Nanobody design review: ribonuclease P protein component from Cytophagales

The target is the protein component of ribonuclease P, the enzyme that trims the 5′ leader from precursor tRNA. It comes from Cytophagales, and the sequence may cover only one domain.

Target sequence: MKFTFPKSERLHSKKLIQELFNEGSSFYLYPFKIIFLPKEDLTSNQVLVSVSKKKFKKAVTRNKIKRLIKEAYRLNKHSLDPDADTSSKALIGYIYTGKEVMPFDFIESKLKKSLLRLRKELVESKDP

Starting nanobody: EVQLVESGGGQVETGGSLRLSCQASGSTFDNDLNAWFRQRPGKEREFVATIDYRGTKITYGSSVKGRFTISRDNAKSTVYLQMNSLKPEDTAVYYCYADTEPYESWGQGTQVTVSS

The two are predicted to dock like this:
């Protein structure tokens, strides 16, 4: 199983980011707000990680939180798409809602559960 | 389904102590992580403390570090929060949290009021 997080899986497009936030569905699973938008023309899931400047004034702290989330995603993303060709692809946003830097084990545990829920949401979106 | 019941809240004067308990019921005590959160009037919920299943990985929120202690007794399916040197700013509803199936469980909350 590959544990990489290549550029193709990182959401960079300004247009797609706007589309995600304007049209995406969302749910909460502390310490995240997760936004997602299925797209038929994607070859891979594209992920954005966001940490508030208002809540975390220091860039080093925001970058630490982003690195923890990206590492948890990199190690666990396979659970979102275990049968890669049969799963819907999506734009995905992880918005950190905590007020503190949570330990990696907490972040990883919660991110794993968010991926299982995203998998269920993406399967259900294919049916209608 | 795990149900979490908090107890031990109440009124206490500044500088006092309280011990909160959170007992899991309705299933086995099988979660990887437990935590305490609190919500002050008109504020967003904030993190207080977390403890892993083995009790070896513990983290505290910056406002409570050195004053509060999280612990667990797996035989009693119970997580505790010992709150010492209480301040009026600690007045809040305290919520027990468990990282359970399918996603997470929250208790109903217990009120702690710290008077001057």
């Amino acid at each position: 199983m590959k544990f990489t997080f290549p550029k193709s899986e990182r959401l960079h497009s300004k247009k797609l980011i706007q589309e995600l936030f304007n049209e995406g569905s969302s749910f909460y699973l502390y310490p995240f707000k997760i936004i997602f938008l299925p797209k038929e023309d994607l070859t891979s899931n594209q992920v954005l990680v966001s940490v508030s400047k208002k809540k975390f004034k220091k860039a080093v702290t925001r970058n630490k939180i982003k690195r923890l989330i990206k590492e948890a995603y990199r190690l666990n993303k396979h659970s979102l798409d275990p049968d890669a060709d049969t799963s819907s692809k999506a734009l995905i946003g992880y918005i950190y809602t905590g007020k503190e830097v949570m330990p990696f084990d907490f972040i990883e545990s919660k991110l794993k559960k968010s991926l299982l829920r995203l998998r269920k949401e993406l399967v259900e979106s294919k049916d209608p | 389904e795990v149900q979490l019941v908090e107890s031990g809240g109440g009124q206490v004067e500044t500088g006092g102590s309280l011990r909160l308990s959170c007992q899991a019921s309705g299933s086995t005590f099988d979660n990887d992580l437990n935590a305490w959160f609190r919500q002050r009037p008109g504020k967003e919920r904030e993190f207080v403390a977390t403890i892993d299943y083995r009790g070896t990985k513990i983290t505290y929120g910056s406002s409570v570090k050195g004053r509060f202690t999280i612990s667990r007794d797996n035989a009693k399916s119970t997580v505790y929060l010992q709150m010492n040197s209480l301040k009026p700013e600690d007045t809040a509803v305290y919520y027990c949290y468990a990282d359970t199936e399918p996603y997470e469980s929250w208790g109903q909350g217990t009120q702690v009021t710290v008077s001057s």

The site centres on a basic helix carrying target D105, F106, S109, K110, K113, L116, R117 and K120. Beside it lie Y28 and L29 on a strand, and Y30, K99, E100, M102 and P103 in loops. Numbering is sequential along each chain and follows no antibody scheme. All structures and binding outcomes here come from computer predictions, and none is measured. Each step modifies the baseline, the best design so far.

The first step, Y97N+D99N+P102D, is expected to give a weaker binder. All three positions are in CDR3. In the starting design, binder Y97 rests against target F106 and K110 and hydrogen bonds to that lysine. Binder D99 forms salt bridges with target K110 and K113 and a hydrogen bond with S109, while binder P102 only grazes K113. The variant has no reliable pose, so its new contacts are unknown.

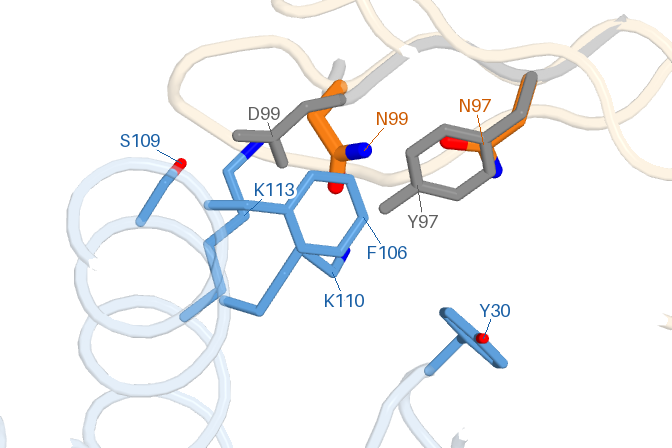
D99N and Y97N are overlaid on the baseline pose near target Y30, F106, K110 and K113, with old side chains gray, new ones orange and target residues blue. Each close-up shows one of several predicted models, with close polar atoms joined by dashes; a bond that most other predictions lack is treated as absent in the text.

T59W+D99H+P102Y also yields a weaker predicted binder. Binder T59, in CDR2, originally lies against target P103. All three replacements bring bulky rings, and histidine removes the charge facing the two target lysines. Crowding or charge loss could be responsible, but the modelled complex is too uncertain to say.

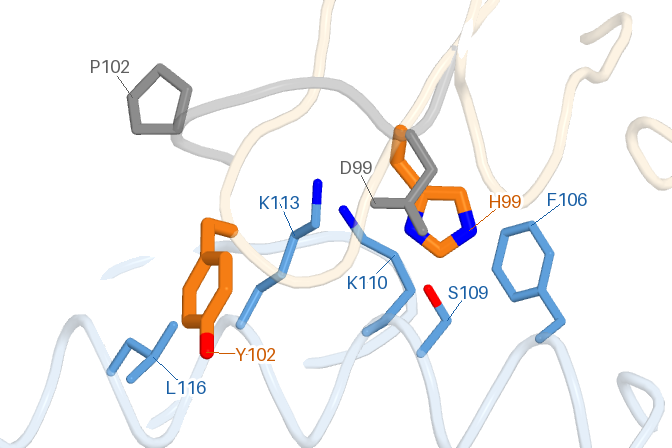
D99H and P102Y are overlaid on the baseline pose beside target K110, K113 and L116.

With D99S alone, a weaker binder is expected. Serine can hydrogen bond but cannot replace the aspartate's salt bridges, and no dependable pose emerges. The starting loop probably relies on that charge.

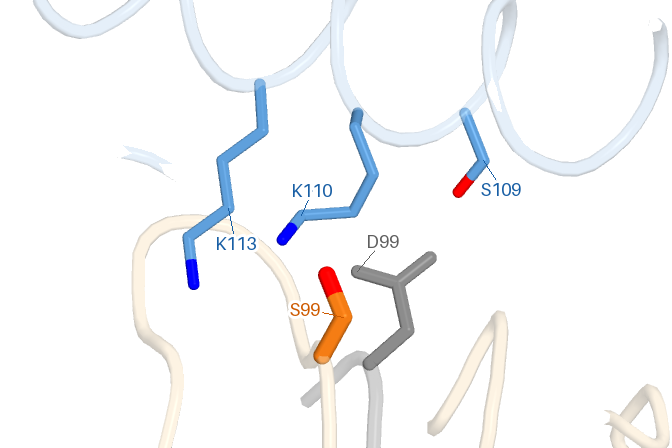
D99S is shown with target S109, K110 and K113.

L33V+T59F+D99K is expected to be a weaker binder too. Valine shortens the CDR1 side chain touching target F106, phenylalanine adds bulk near target P103, and lysine brings a positive charge toward two others. Repulsion is plausible, though the pose is unresolved and the effects cannot be separated.

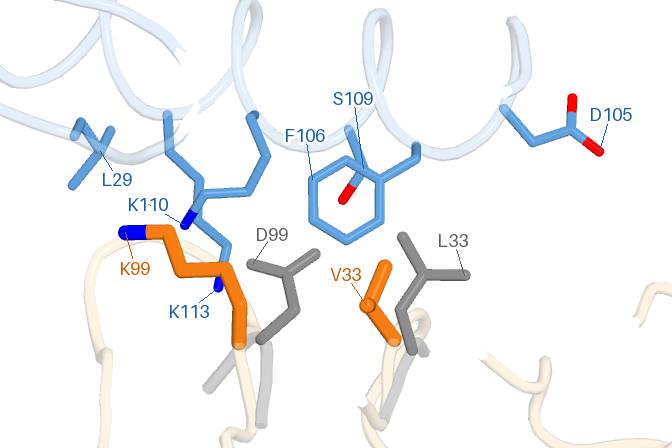
D99K and L33V are overlaid on the baseline pose near target F106, K110 and K113.

The prediction for D99S+E104D is a weaker binder. In the baseline, CDR3 residue E104 lies against target L29 and pairs with K110. Aspartate keeps that charge on a shorter arm, but adding it to the serine does not restore a credible pose.

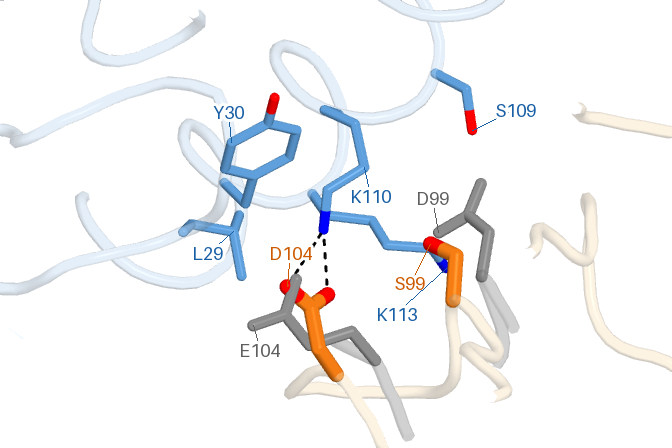
E104D and D99S appear with target L29, Y30, K110 and K113.

D99S+Y103S is likewise expected to bind more weakly. The ring of binder Y103 contacts target L29 and R117, a surface serine is too small to cover. The variant cannot be placed reliably, and since D99S alone behaves similarly, the ring's contribution remains unclear.

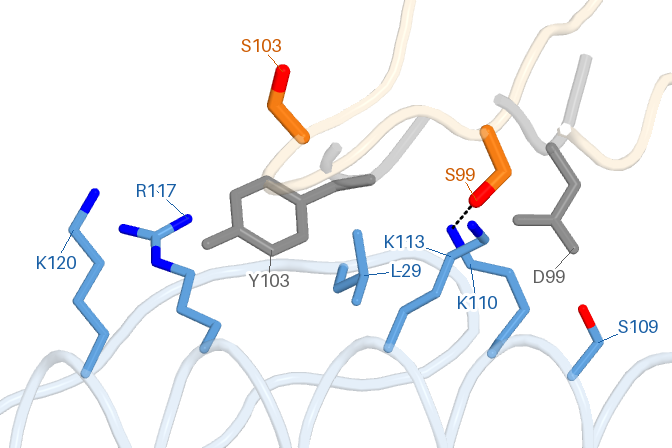
D99S and Y103S appear with target L29, K110, K113 and R117.

Y97F+T100V+E104L makes a weaker binder in the prediction, with an uncertain pose. It removes the hydroxyl and a carboxylate that engage target K110, and changes binder T100, whose contact with target K113 is a backbone hydrogen bond. These nonpolar replacements may leave the lysines short of polar partners.

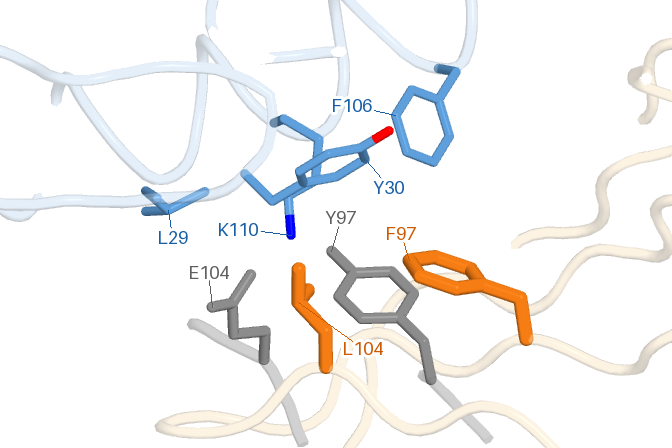
Y97F and E104L are shown beside target L29, Y30, F106 and K110.

On its own, P102M is expected to produce a weaker binder. The binder's proline hardly meets the target, so lost contacts do not explain why the pose becomes unreliable. Its rigid ring may help shape the starting loop.

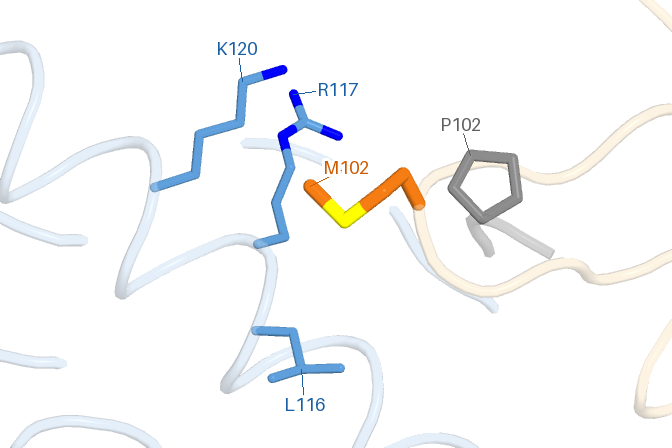
P102M is shown with target L116, R117 and K120.

A weaker binder is also predicted for D99F. No trustworthy complex results, plausibly because phenylalanine offers neither charge nor side-chain hydrogen bonds to target S109, K110 and K113.

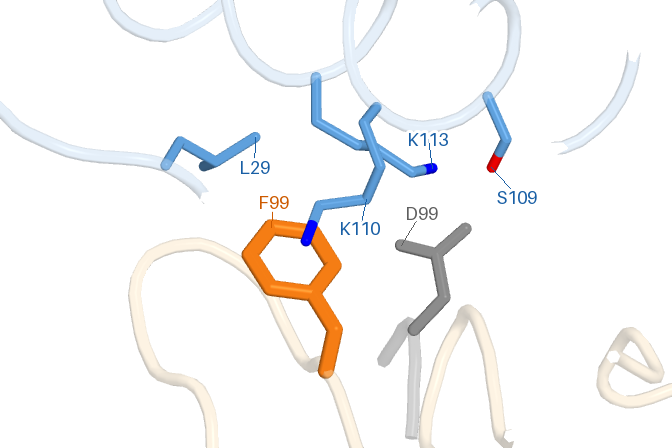
D99F appears among target L29, S109, K110 and K113.

T100D is expected to weaken the binder. An acid near target K113 looks attractive, but the original bond there involves the backbone, and the variant has no clear pose. The contacts do not explain this result.

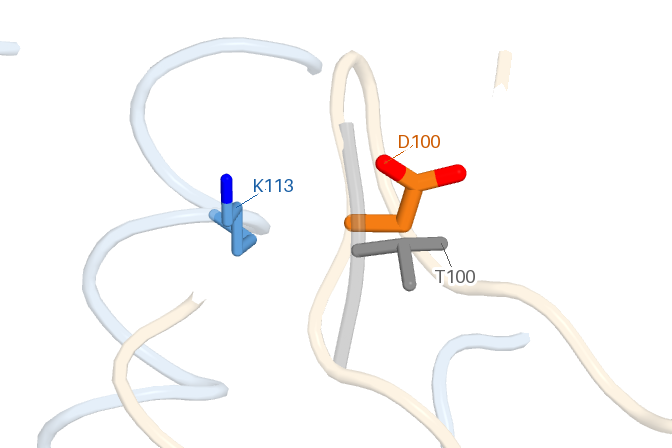
T100D is shown beside target K113.

L33V+D99P comes out as a weaker predicted binder, again without a settled pose. Valine has less reach toward target F106, while proline removes the salt bridges to K110 and K113 and constrains CDR3. Either substitution could contribute.

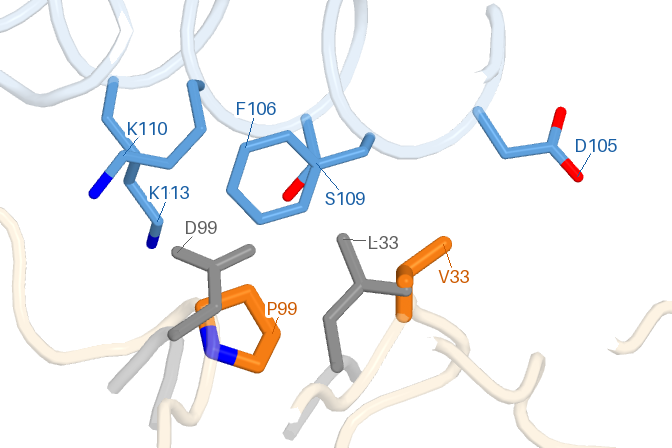
D99P and L33V appear with target F106, S109, K110 and K113.

For Y97W+D99E+Y103K, the expectation is a weaker binder. Glutamate preserves the charge at binder position 99 but lengthens its reach, tryptophan lacks the hydroxyl that bonds to target K110, and lysine puts a positive charge near target R117. The placement is too doubtful to distinguish these effects. The starting design remains the baseline.

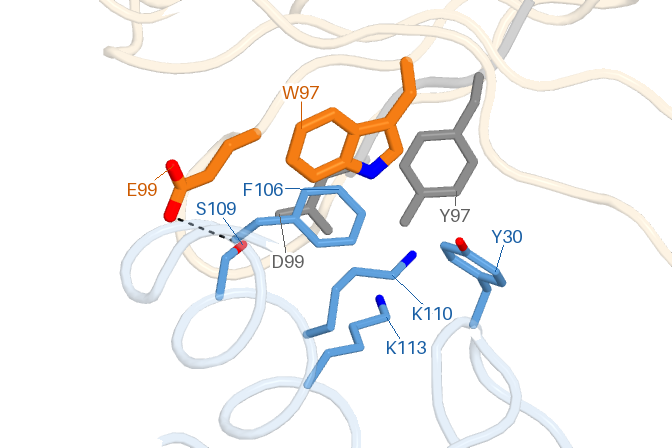
Y97W and D99E are shown with target Y30, F106, K110 and K113.

D99S+P102M+E104D is expected to be a far stronger binder and becomes the baseline. Binder S99 hydrogen bonds to target K110 and K113 in place of the salt bridges. Binder M102 extends along target L116, R117 and K120, where a leucine and two long aliphatic stems suit a flexible nonpolar side chain, and adds a backbone hydrogen bond to R117. Binder D104 keeps the contacts with target L29 and K110 and gains a hydrogen bond to the backbone of Y30. Elsewhere, binder Y103 leaves target L29 and bonds to K120, while binder Y97 loses its packing against target F106 and K110.

D99S, P102M and D99S+E104D each weaken predicted binding when made separately. Methionine therefore helps alongside the other two substitutions but not in the original loop, which suggests that the positions cooperate to reseat CDR3.

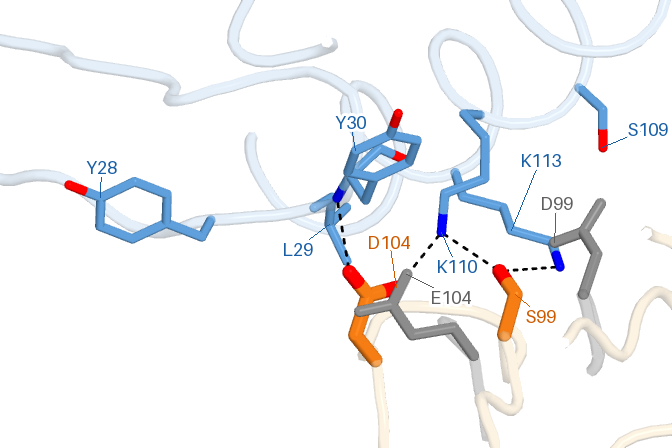
E104D and D99S are shown with target L29, Y30, K110 and K113.

T59N gives what is expected to be a stronger binder, and it is carried forward. Asparagine sits against target P103 as threonine does, and the differences arise elsewhere. Binder L33 gains contact with target K110, framework F37 meets target M102, and framework F47 makes a backbone hydrogen bond to target E100. Binder K57 loses its salt bridge to target D105, and binder M102 loses contact with target L116 and K120. A small shift of the whole nanobody may account for the gain.

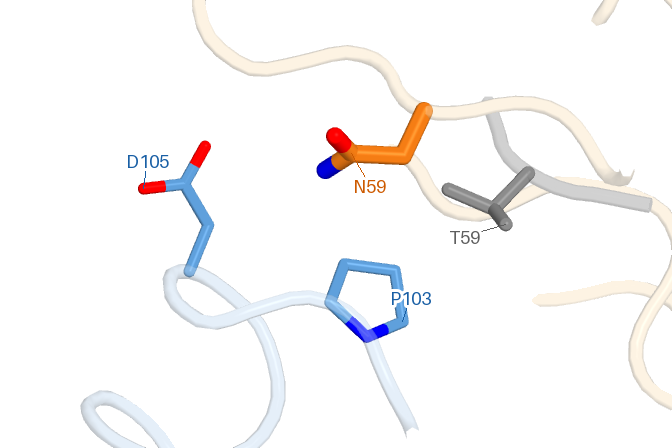
T59N appears beside target P103 and D105.

With D32N+D104P, a far weaker binder is expected. Binder D32, in CDR1, only brushes target K113, whereas binder D104 contacts target L29 and Y30, bonds to the Y30 backbone and pairs with K110. Proline cannot supply those polar interactions, making it the likelier cause, but the variant has no reliable pose and neither substitution is tested alone.

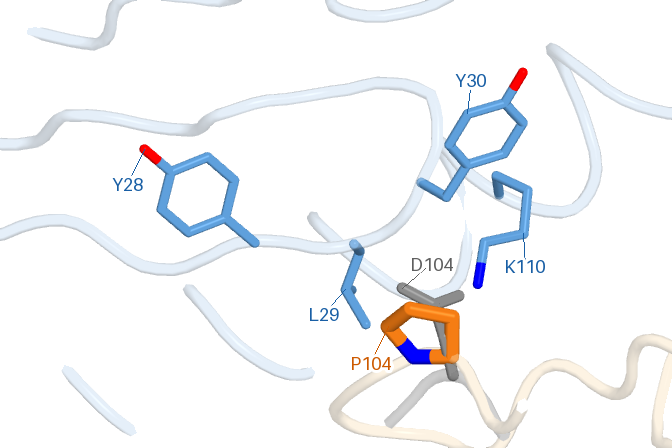
D104P is overlaid on the baseline pose near target Y28, L29, Y30 and K110.

L33I+T100P is expected to make a stronger binder, and both substitutions join the baseline. Where binder L33 touches target F106 and K110, the beta-branched isoleucine fits against D105, F106 and S109, with a backbone hydrogen bond to K110. Binder P100 gives up the backbone bond to target K113 and scarcely contacts it. CDR1 now engages the lysines: binder D30 pairs with target K113, and binder D32 pairs with K110 while lying against K113. Binder Y97 and D104 lose their polar bonds to K110. The new CDR1 contacts seem to outweigh the losses, though neither substitution can be credited alone.

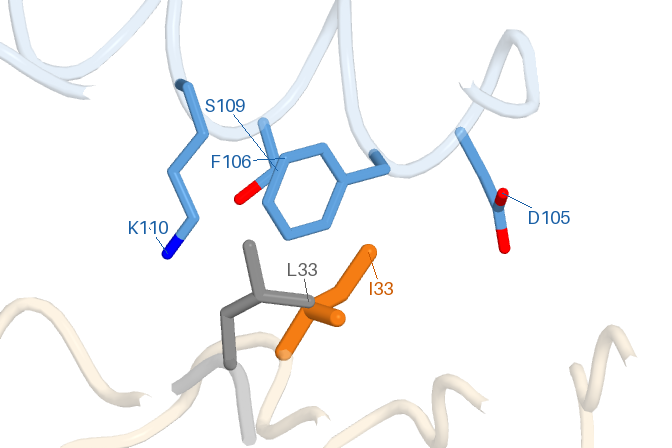
L33I is shown with target D105, F106, S109 and K110.

D30E+I33R leads to a weaker predicted binder. Binder R33 forms a salt bridge with target D105 and still touches F106, but binder E30 finds no steady partner. Binder D32 loses its salt bridge to target K110 and its packing on K113, and framework F37 leaves target M102. Binder Y97 and D104 recover their bonds to K110, apparently too little to offset the disturbance to CDR1.

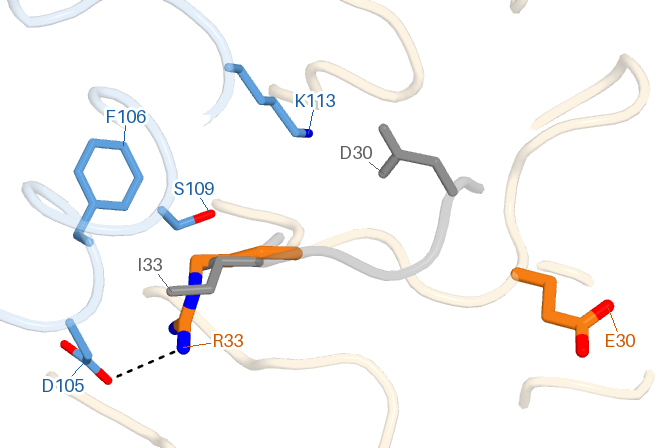
I33R and D30E appear with target D105, F106, S109 and K113.

The best design overall carries L33I+T59N+D99S+T100P+P102M+E104D and is expected to be a far stronger binder than the start, with a confidently predicted interface.

Final sequence: EVQLVESGGGQVETGGSLRLSCQASGSTFDNDINAWFRQRPGKEREFVATIDYRGTKINYGSSVKGRFTISRDNAKSTVYLQMNSLKPEDTAVYYCYASPEMYDSWGQGTQVTVSS

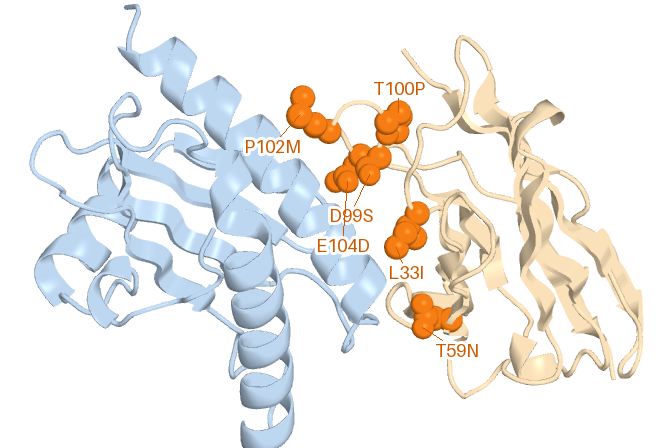
The final complex shows the target in pale blue, the binder in pale orange and the side chains that differ from the start as orange spheres.

Against this target, the predictions favor short polar partners around K110 and K113, supplied by binder D30, D32 and S99. They favor nonpolar packing on either side, with binder I33 and Y97 on target F106, and binder M102 on target L116 and R117. A short acid at binder position 104 reaches the backbone of target Y30, whose side of the site also meets framework aromatics F37 and W106. Framework F47 covers the target loop at E100, M102 and P103, and binder N59 touches P103 and hydrogen bonds to target D105.

The predictions also favor keeping binder S99, M102 and D104 together, since every subset tried fares worse than the start. They disfavor phenylalanine at binder position 99 and aspartate at 100 in the starting loop. Less certainly, because the evidence comes from combinations, they argue against removing the acid at 104, lengthening the acid at 30, or adding positive charges opposite this basic helix.